The target is the bacterial heat shock protein HspQ: MSTTKALFAVGQLVHHKMFDYRGVVIDVDSEFHGTEDWYSNMASSKPPKDNPWYHVLVDDSELRTYVAQRNLEPDDSGEPIRHPDVRMHFSGQTDDGYTIRRKDN

The starting nanobody, numbered sequentially along its chain: EVQLVESGGGLVQPGRSLTLSCAASGSVTTNYMYGWYRQAPGKQRELVAAIFLDTAVYADSVKGRFTISRDNAKNSIYLQMNSLRPEDTALYYCARGSPKYNGKTYWGQGTQVTVSS

Folding the sequences together gives this model.
């Protein structure tokens, strides 16, 4: 019964409310798919597990993070995400975010 | 493997200050989440403060009284505890977590803080 709608799409720019970083979404889980050990140690705000969780490429880094929907908000800056893996996932940036790389390129 | 060693705990009177230190055997960087956790007898371990990408977050019960800091050059993490209260009495742990999906967390053995008249 946990069908909470994902607020953010793959390629969308997001901002992390607590740790104040920007990123781009590369994947979405409809609910938490990590381990209980990771959740206990890294999900400091104890966000709901039955809501969407996002895989995010962090701007100006080589990091990927795993973030609950509650901790994210849209990033409307339009600024590019400086991450070495962006080109592996996206073909370019538009006003609406990054364009998913098409298999029929 | 990273080892974390806490120090600076002790017995102090209410209203006093204490500084906890956490020495890491590996490099301390902005890419990991470093945190101080505490556990009082009979209670679950709770987050006190964490720092990631130069942004610090705090439990509501300690905001305005405690300050976490990270010194990458000294491979150390600190917790400045001001205006200590009896309810701050606990075993305090330093931890390093990875923000990566299912990344490993490393824990220290803890340092005891006791706030009592």
């Amino acid at each position: 019964m946990s069908t909470t709608k994902a607020l953010f799409a793959v390629g969308q720019l997001v901002h992390h409310k607590m740790f104040d970083y920007r990123g781009v979404v590369i994947d979405v889980d409809s609910e938490f798919h990590g381990t209980e050990d990771w959740y206990s140690n890294m999900a400091s705000s104890k966000p709901p597990k039955d809501n969407p969780w996002y895989h995010v490429l962090v701007d100006d880094s080589e990091l990927r993070t795993y973030v609950a929907q509650r901790n994210l908000e849209p990033d409307d800056s339009g600024e590019p995400i400086r991450h070495p893996d962006v080109r592996m996932h996206f073909s370019g940036q538009t006003d609406d975010g990054y364009t998913i790389r098409r298999k029929d390129n | 493997e990273v080892q974390l060693v806490e120090s600076g705990g002790g017995l102090v009177q209410p209203g006093r200050s204490l500084t906890l230190s956490c020495a890491a055997s590996g490099s301390v960087t902005t890419n990991y989440m470093y945190g101080w956790y505490r556990q009082a007898p009979g209670k679950q371990r709770e987050l006190v403060a964490a720092i990631f990408l130069d942004t610090a977050v705090y439990a509501d019960s300690v905001k305005g009284r405690f300050t976490i800091s990270r010194d990458n050059a000294k491979n150390s993490i600190y917790l400045q505890m001001n205006s200590l209260r009896p309810e701050d009495t606990a075993l305090y742990y330093c931890a390093r977590g990875s923000p990566k999906y299912n990344g490993k967390t490393y824990w220290g053995q803890g340092t005891q803080v006791t706030v009592s008249s």

Every structure and binding outcome described here comes from computation rather than experiment.

## Mutant 1: Y101L

In the binder's CDR3 loop, Tyr101 touches the target's His33, Gly34, His55 and Tyr66 and hydrogen-bonds to the His33 backbone. How does Y101L compare with the starting design in predicted affinity?

It outperforms the start and becomes the best design so far. Leucine keeps the packing against His33, His55 and Tyr66 but gives up Gly34 and the hydrogen bond. A compact hydrophobic side chain may fit among these rings more comfortably.

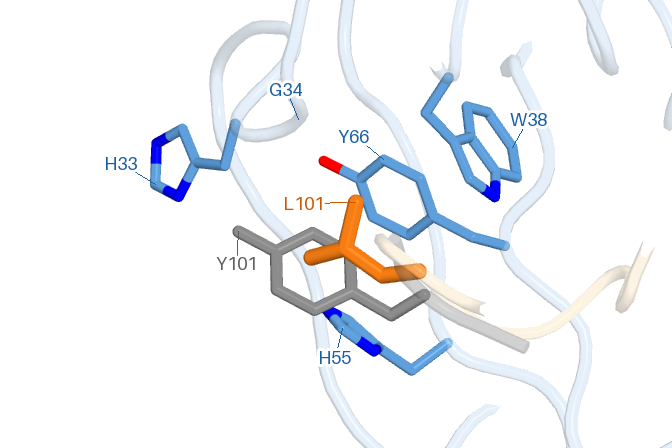
Y101L, with the old side chain in gray, the new one in orange, and target residues His33, Gly34, Trp38, His55 and Tyr66 in blue. Only one of the repeated predictions is pictured each time, with dashes for its possible hydrogen bonds; the discussion ignores those that don't recur across predictions.

## Mutant 2: T105I

Thr105, in CDR3, rests against the target's Asn41. Is T105I expected to harm binding?

No, it is predicted to be neutral, and threonine stays. Isoleucine touches the target's Met42 instead, while the binder's Ser98 loses its backbone hydrogen bond to target Trp38. The gain and loss may cancel.

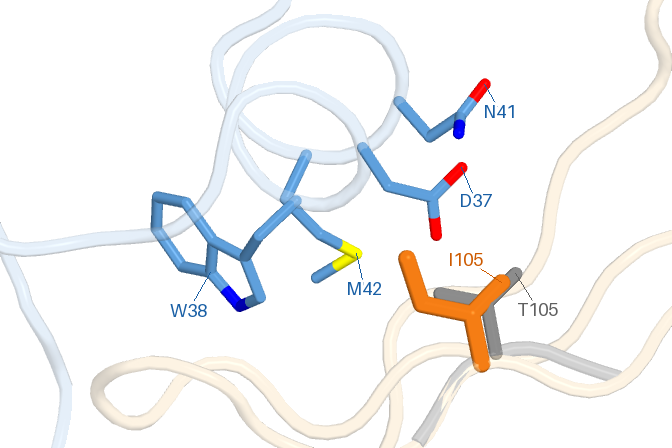
T105I beside target residues Asp37, Trp38, Asn41 and Met42.

## Mutant 3: T55S

Thr55, in CDR2, lies against the target's Phe19 and hydrogen-bonds to its backbone. Would T55S make a stronger or a weaker candidate?

Neither, by prediction, so it is set aside. Serine preserves both interactions, suggesting that threonine's extra methyl group adds little.

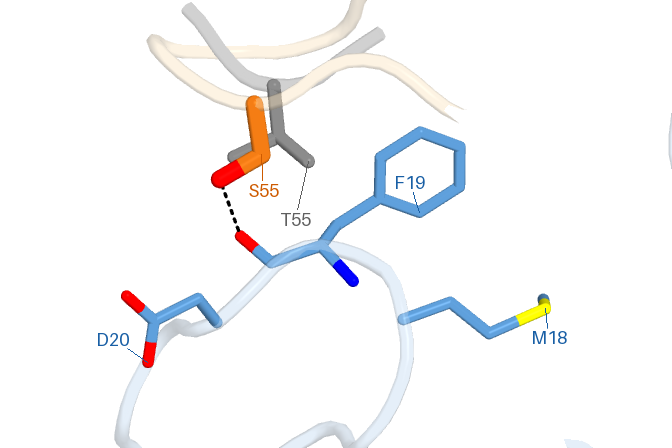
T55S beside target residues Met18, Phe19 and Asp20.

## Mutant 4: F52Y

Phe52, in CDR2, nestles among the target's Phe19, Tyr21, Leu63 and Thr65. Is predicted binding gained or reduced with F52Y?

It is reduced, and phenylalanine stays. Tyrosine keeps the other contacts but loses Tyr21. Its hydroxyl is probably hard to accommodate in this largely hydrophobic patch.

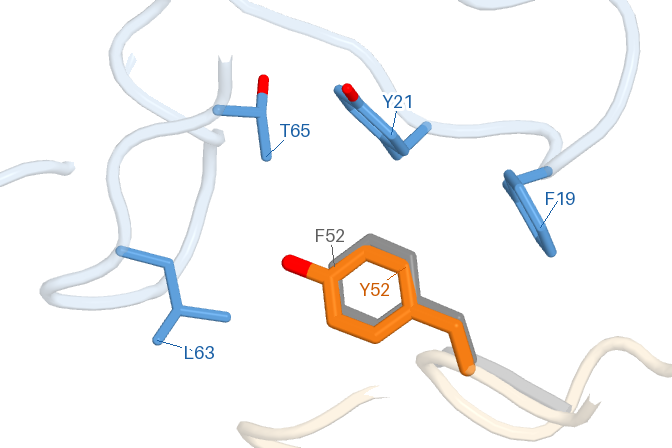
F52Y among target residues Phe19, Tyr21, Leu63 and Thr65.

## Mutant 5: F52H

F52H replaces the same binder ring, in the same patch, with histidine. How does its computed affinity compare with the best design so far?

It falls short and is dropped. Histidine reaches only the target's Phe19 and Leu63, and Leu63 now touches the binder's Pro99 in place of Asn31. A smaller, more polar ring seems to fill the patch less well.

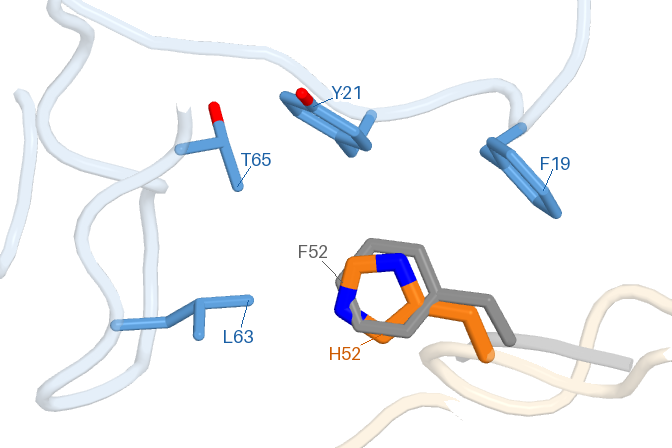
F52H among target residues Phe19, Tyr21, Leu63 and Thr65.

## Mutant 6: T55Y

T55Y puts a large ring where the binder's Thr55 bonds to the backbone of target Phe19. Is it expected to harm binding?

Yes, the prediction is worse, and threonine remains. Tyrosine touches Phe19 and Asp20 and hydrogen-bonds to Asp20, but the backbone bond is gone. That bond, available to both threonine and serine, appears to be the more useful one.

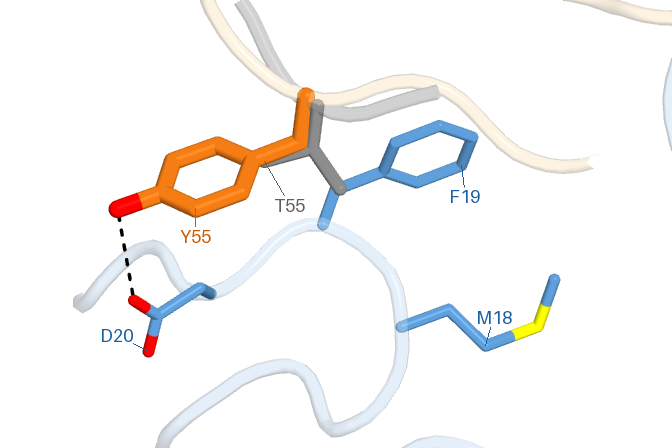
T55Y beside target residues Met18, Phe19 and Asp20.

## Mutant 7: K100F

Lys100, in CDR3, leans on the target's Arg64, and its backbone hydrogen-bonds to target Trp38 and to the Arg64 backbone. Would K100F make a stronger or a weaker candidate?

Stronger, the prediction says, and it joins Y101L in the best design so far. Phenylalanine retains only the bond to Trp38 in this model, so the contacts do not explain the gain. Removing a positive charge beside Arg64 may relieve repulsion.

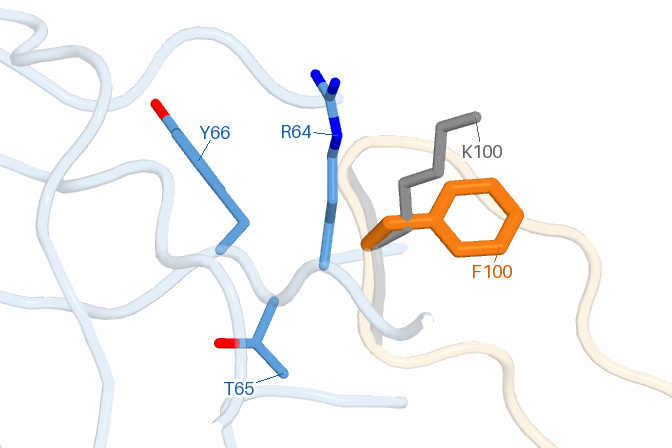
K100F beside target residues Arg64, Thr65 and Tyr66.

## Mutant 8: M33L

Met33, in CDR1, touches the target's Met42. Is modelled binding gained or reduced with M33L?

It is essentially unchanged, so methionine stays. Leucine reaches the target's Phe19 as well as Met42, but either hydrophobic side chain seems adequate.

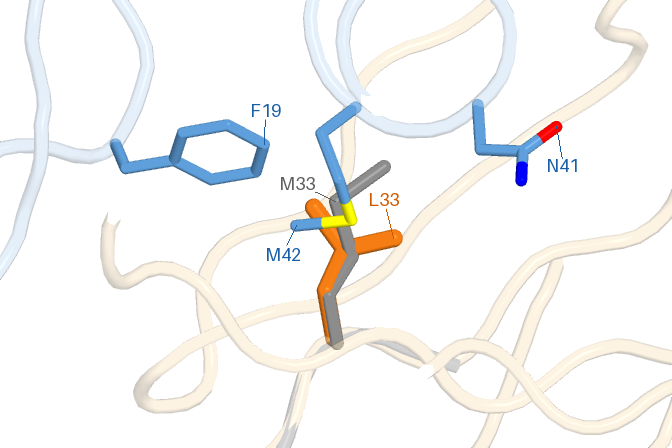
M33L beside target residues Phe19, Asn41 and Met42.

## Mutant 9: F52Y alongside Phe100

With K100F in place, the binder's Phe52 still meets target Phe19, Tyr21, Leu63 and Thr65. How does F52Y now compare with the best design so far in predicted affinity?

It falls far short and is discarded. The mutant cannot be placed reliably on the target, so there are no contacts to interpret. The result agrees with the earlier signs that this patch disfavors polar groups.

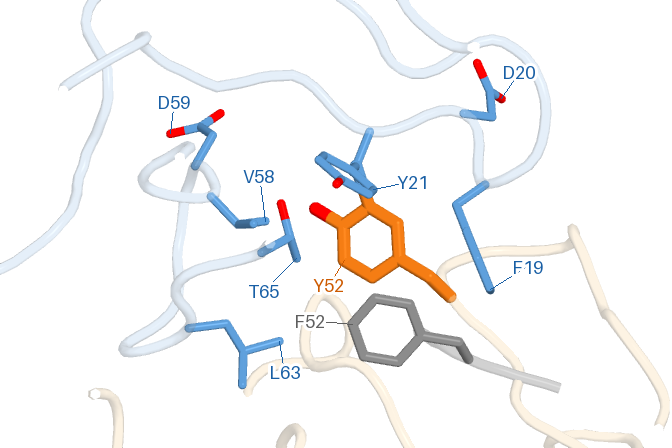
The F52Y site with target residues Phe19, Asp20, Tyr21, Val58, Asp59, Leu63 and Thr65.

## Mutant 10: N31F

Asn31, in CDR1, sits against the target's Leu63. Is N31F expected to harm binding?

Yes, it is predicted to, and it is not kept. Phenylalanine still touches Leu63 and adds the target's Ser61, so wider contact does not guarantee a better design.

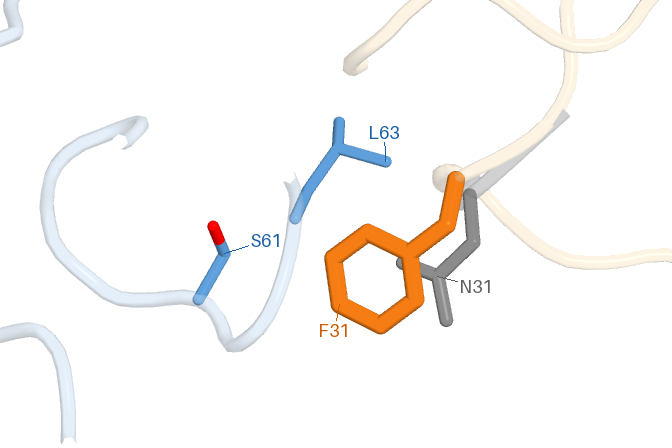
N31F beside target residues Ser61 and Leu63.

## Mutant 11: N31V

N31V offers the target's Leu63 a small hydrophobic neighbor in place of the binder's Asn31. Would this be a stronger or a weaker candidate?

Weaker, by computation, so asparagine stays. Valine keeps the Leu63 contact, and the binder's Leu101 gains one with target Gly34, neither of which explains the decline. Since both hydrophobic substitutions fare worse, the position may prefer a polar residue.

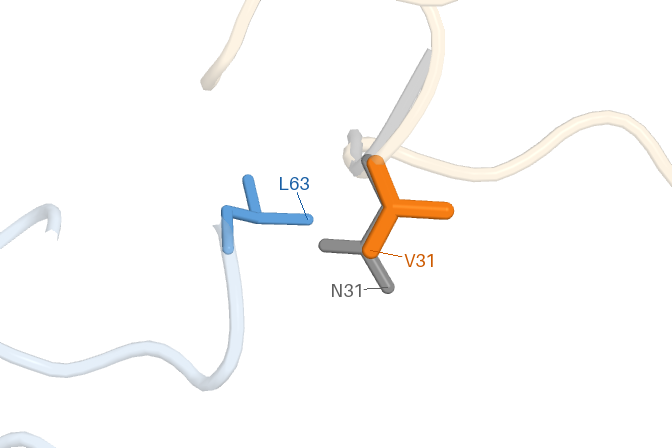
N31V beside target residue Leu63.

## Mutant 12: N102F

Asn102, in CDR3, hydrogen-bonds to the backbone of the target's Thr35. Is predicted binding gained or reduced with N102F?

It is greatly reduced, and the mutant is dropped. Phenylalanine touches Thr35 without the bond, and the neighboring Leu101 trades target His55 for Gly34. Losing a polar anchor and disturbing the loop's packing probably both contribute.

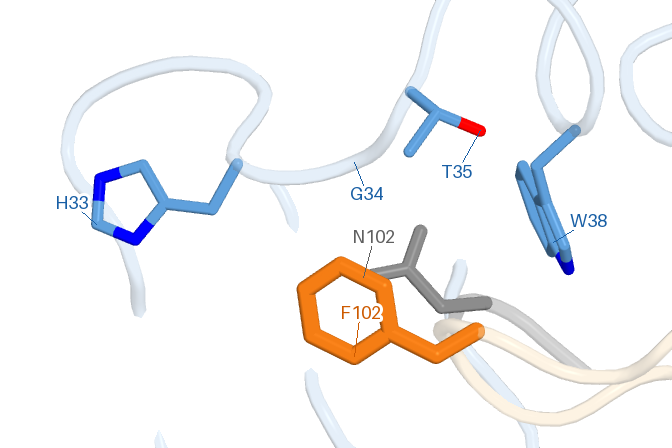
N102F beside target residues His33, Gly34, Thr35 and Trp38.

## Mutant 13: P99M

Pro99, in CDR3, touches the target's Thr65 and shares a backbone-to-backbone hydrogen bond with its Tyr66. How does P99M compare with the best design so far in computed affinity?

It comes out ahead and is carried forward. Methionine keeps both interactions and extends to the target's Phe19 and Met42, while the binder's Leu101 picks up target Gly34. The long, flexible side chain likely fills hydrophobic space beyond proline's reach.

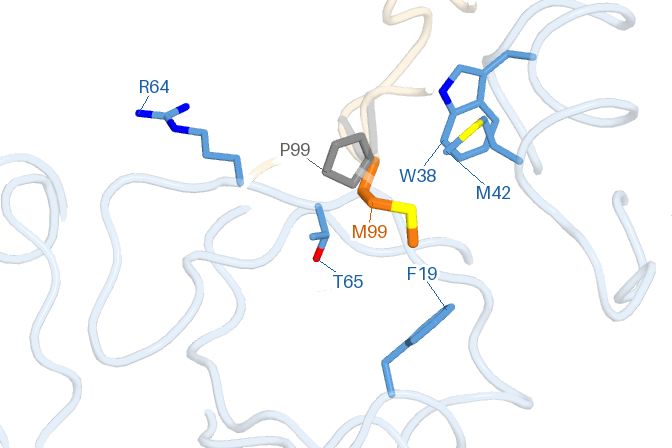
P99M among target residues Phe19, Trp38, Met42, Arg64 and Thr65.

## Mutant 14: F100A

The binder's Phe100 now lies against target Arg64, with its backbone still bonded to Trp38. Is F100A expected to harm binding?

No, it is modelled as neutral, and phenylalanine stays. Alanine loses the Arg64 contact but keeps the bond. This suggests that K100F helps more by removing lysine than by adding a ring.

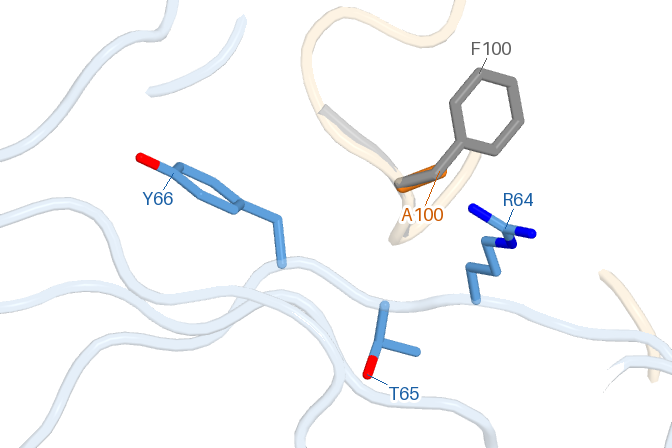
F100A beside target residues Arg64, Thr65 and Tyr66.

## Mutant 15: A50Y

Ala50, in CDR2, only grazes the target's Phe19. Would A50Y make a stronger or a weaker candidate?

It is predicted to be weaker, so alanine remains. Tyrosine contacts target Phe19 and Ser44 and hydrogen-bonds to Ser44. However, the binder's Leu47 loses Ser44, and its Phe52 loses target Tyr21 and Thr65. The added bulk apparently displaces well-placed neighbors.

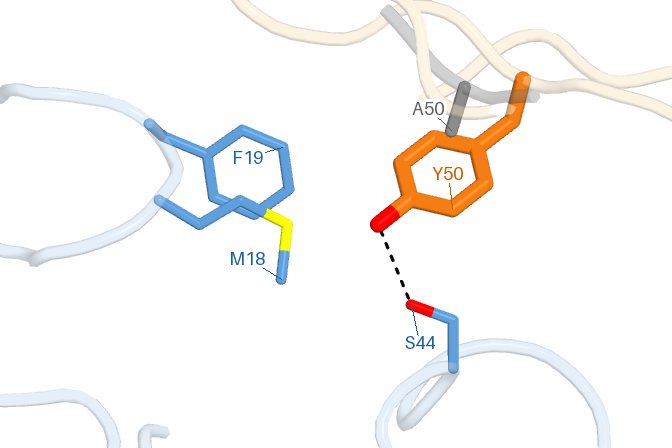
A50Y beside target residues Met18, Phe19 and Ser44.

## Mutant 16: T105S

T105S trims a methyl group from the binder's Thr105, which touches target Asn41. Is predicted binding gained or reduced?

Neither, and threonine is retained. Serine still meets Asn41. With isoleucine also neutral, the position seems tolerant.

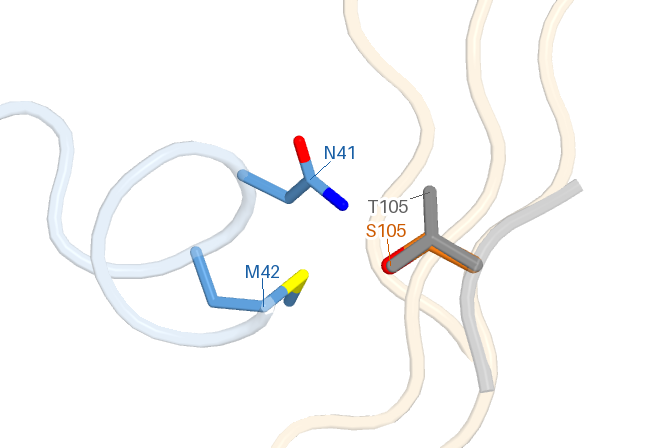
T105S beside target residues Asn41 and Met42.

## Mutant 17: I51V

Ile51, in CDR2, has only marginal contact with the target's Phe19. How does I51V compare with the best design so far in predicted affinity?

It matches closely and is not adopted. Valine is just as peripheral, which probably explains why the shorter side chain makes little difference.

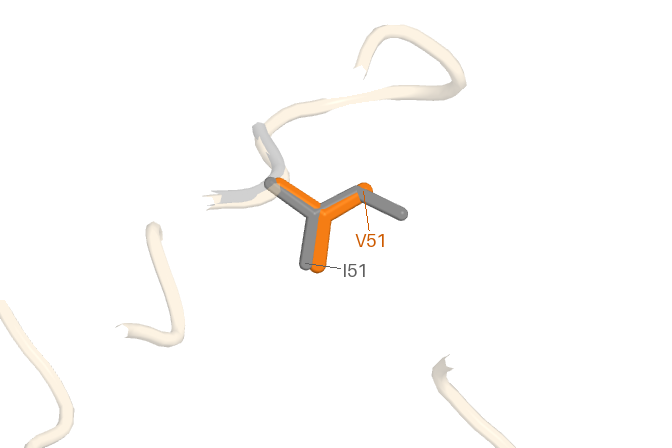
I51V, with no target residue near enough to be drawn.

## What the predictions favor

The best design overall is mutant 13, which combines Y101L, K100F and P99M. It is predicted to bind far better than the start, and its interface is modelled with confidence.

Its sequence: EVQLVESGGGLVQPGRSLTLSCAASGSVTTNYMYGWYRQAPGKQRELVAAIFLDTAVYADSVKGRFTISRDNAKNSIYLQMNSLRPEDTALYYCARGSMFLNGKTYWGQGTQVTVSS

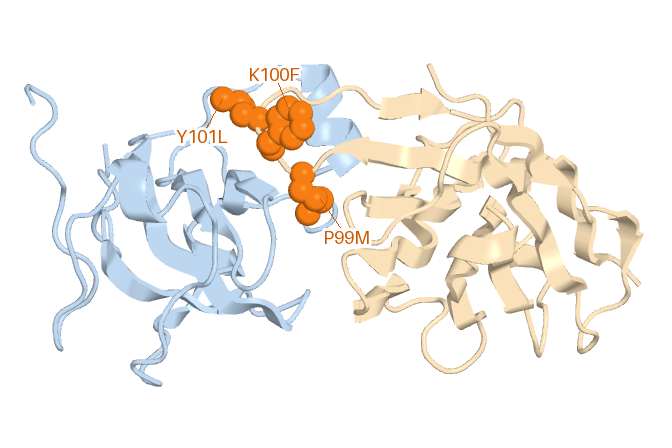
The final complex, with HspQ in pale blue, the binder in pale orange, and the side chains from P99M, K100F and Y101L as orange spheres.

The predictions favor nonpolar side chains of suitable size at the heart of the interface. The binder's Phe52 meets target Phe19, Tyr21, Leu63 and Thr65, its Met99 spans target Phe19, Met42 and Thr65, and its Leu101 fits against target His33, Gly34, His55 and Tyr66.

Around these, they favor short polar side chains that bond to the target's backbone: threonine or serine at binder position 55, and asparagine at 102. Position 100 bonds through its own backbone and does well with uncharged phenylalanine or alanine. Positions 33, 51 and 105 tolerate the modest substitutions tried.

The choices to avoid in the binder are a more polar ring at 52, a hydrophobic residue at 31, lysine at 100, and bulky aromatics at 50, 55 or 102, where new contacts come at the expense of existing packing or hydrogen bonds.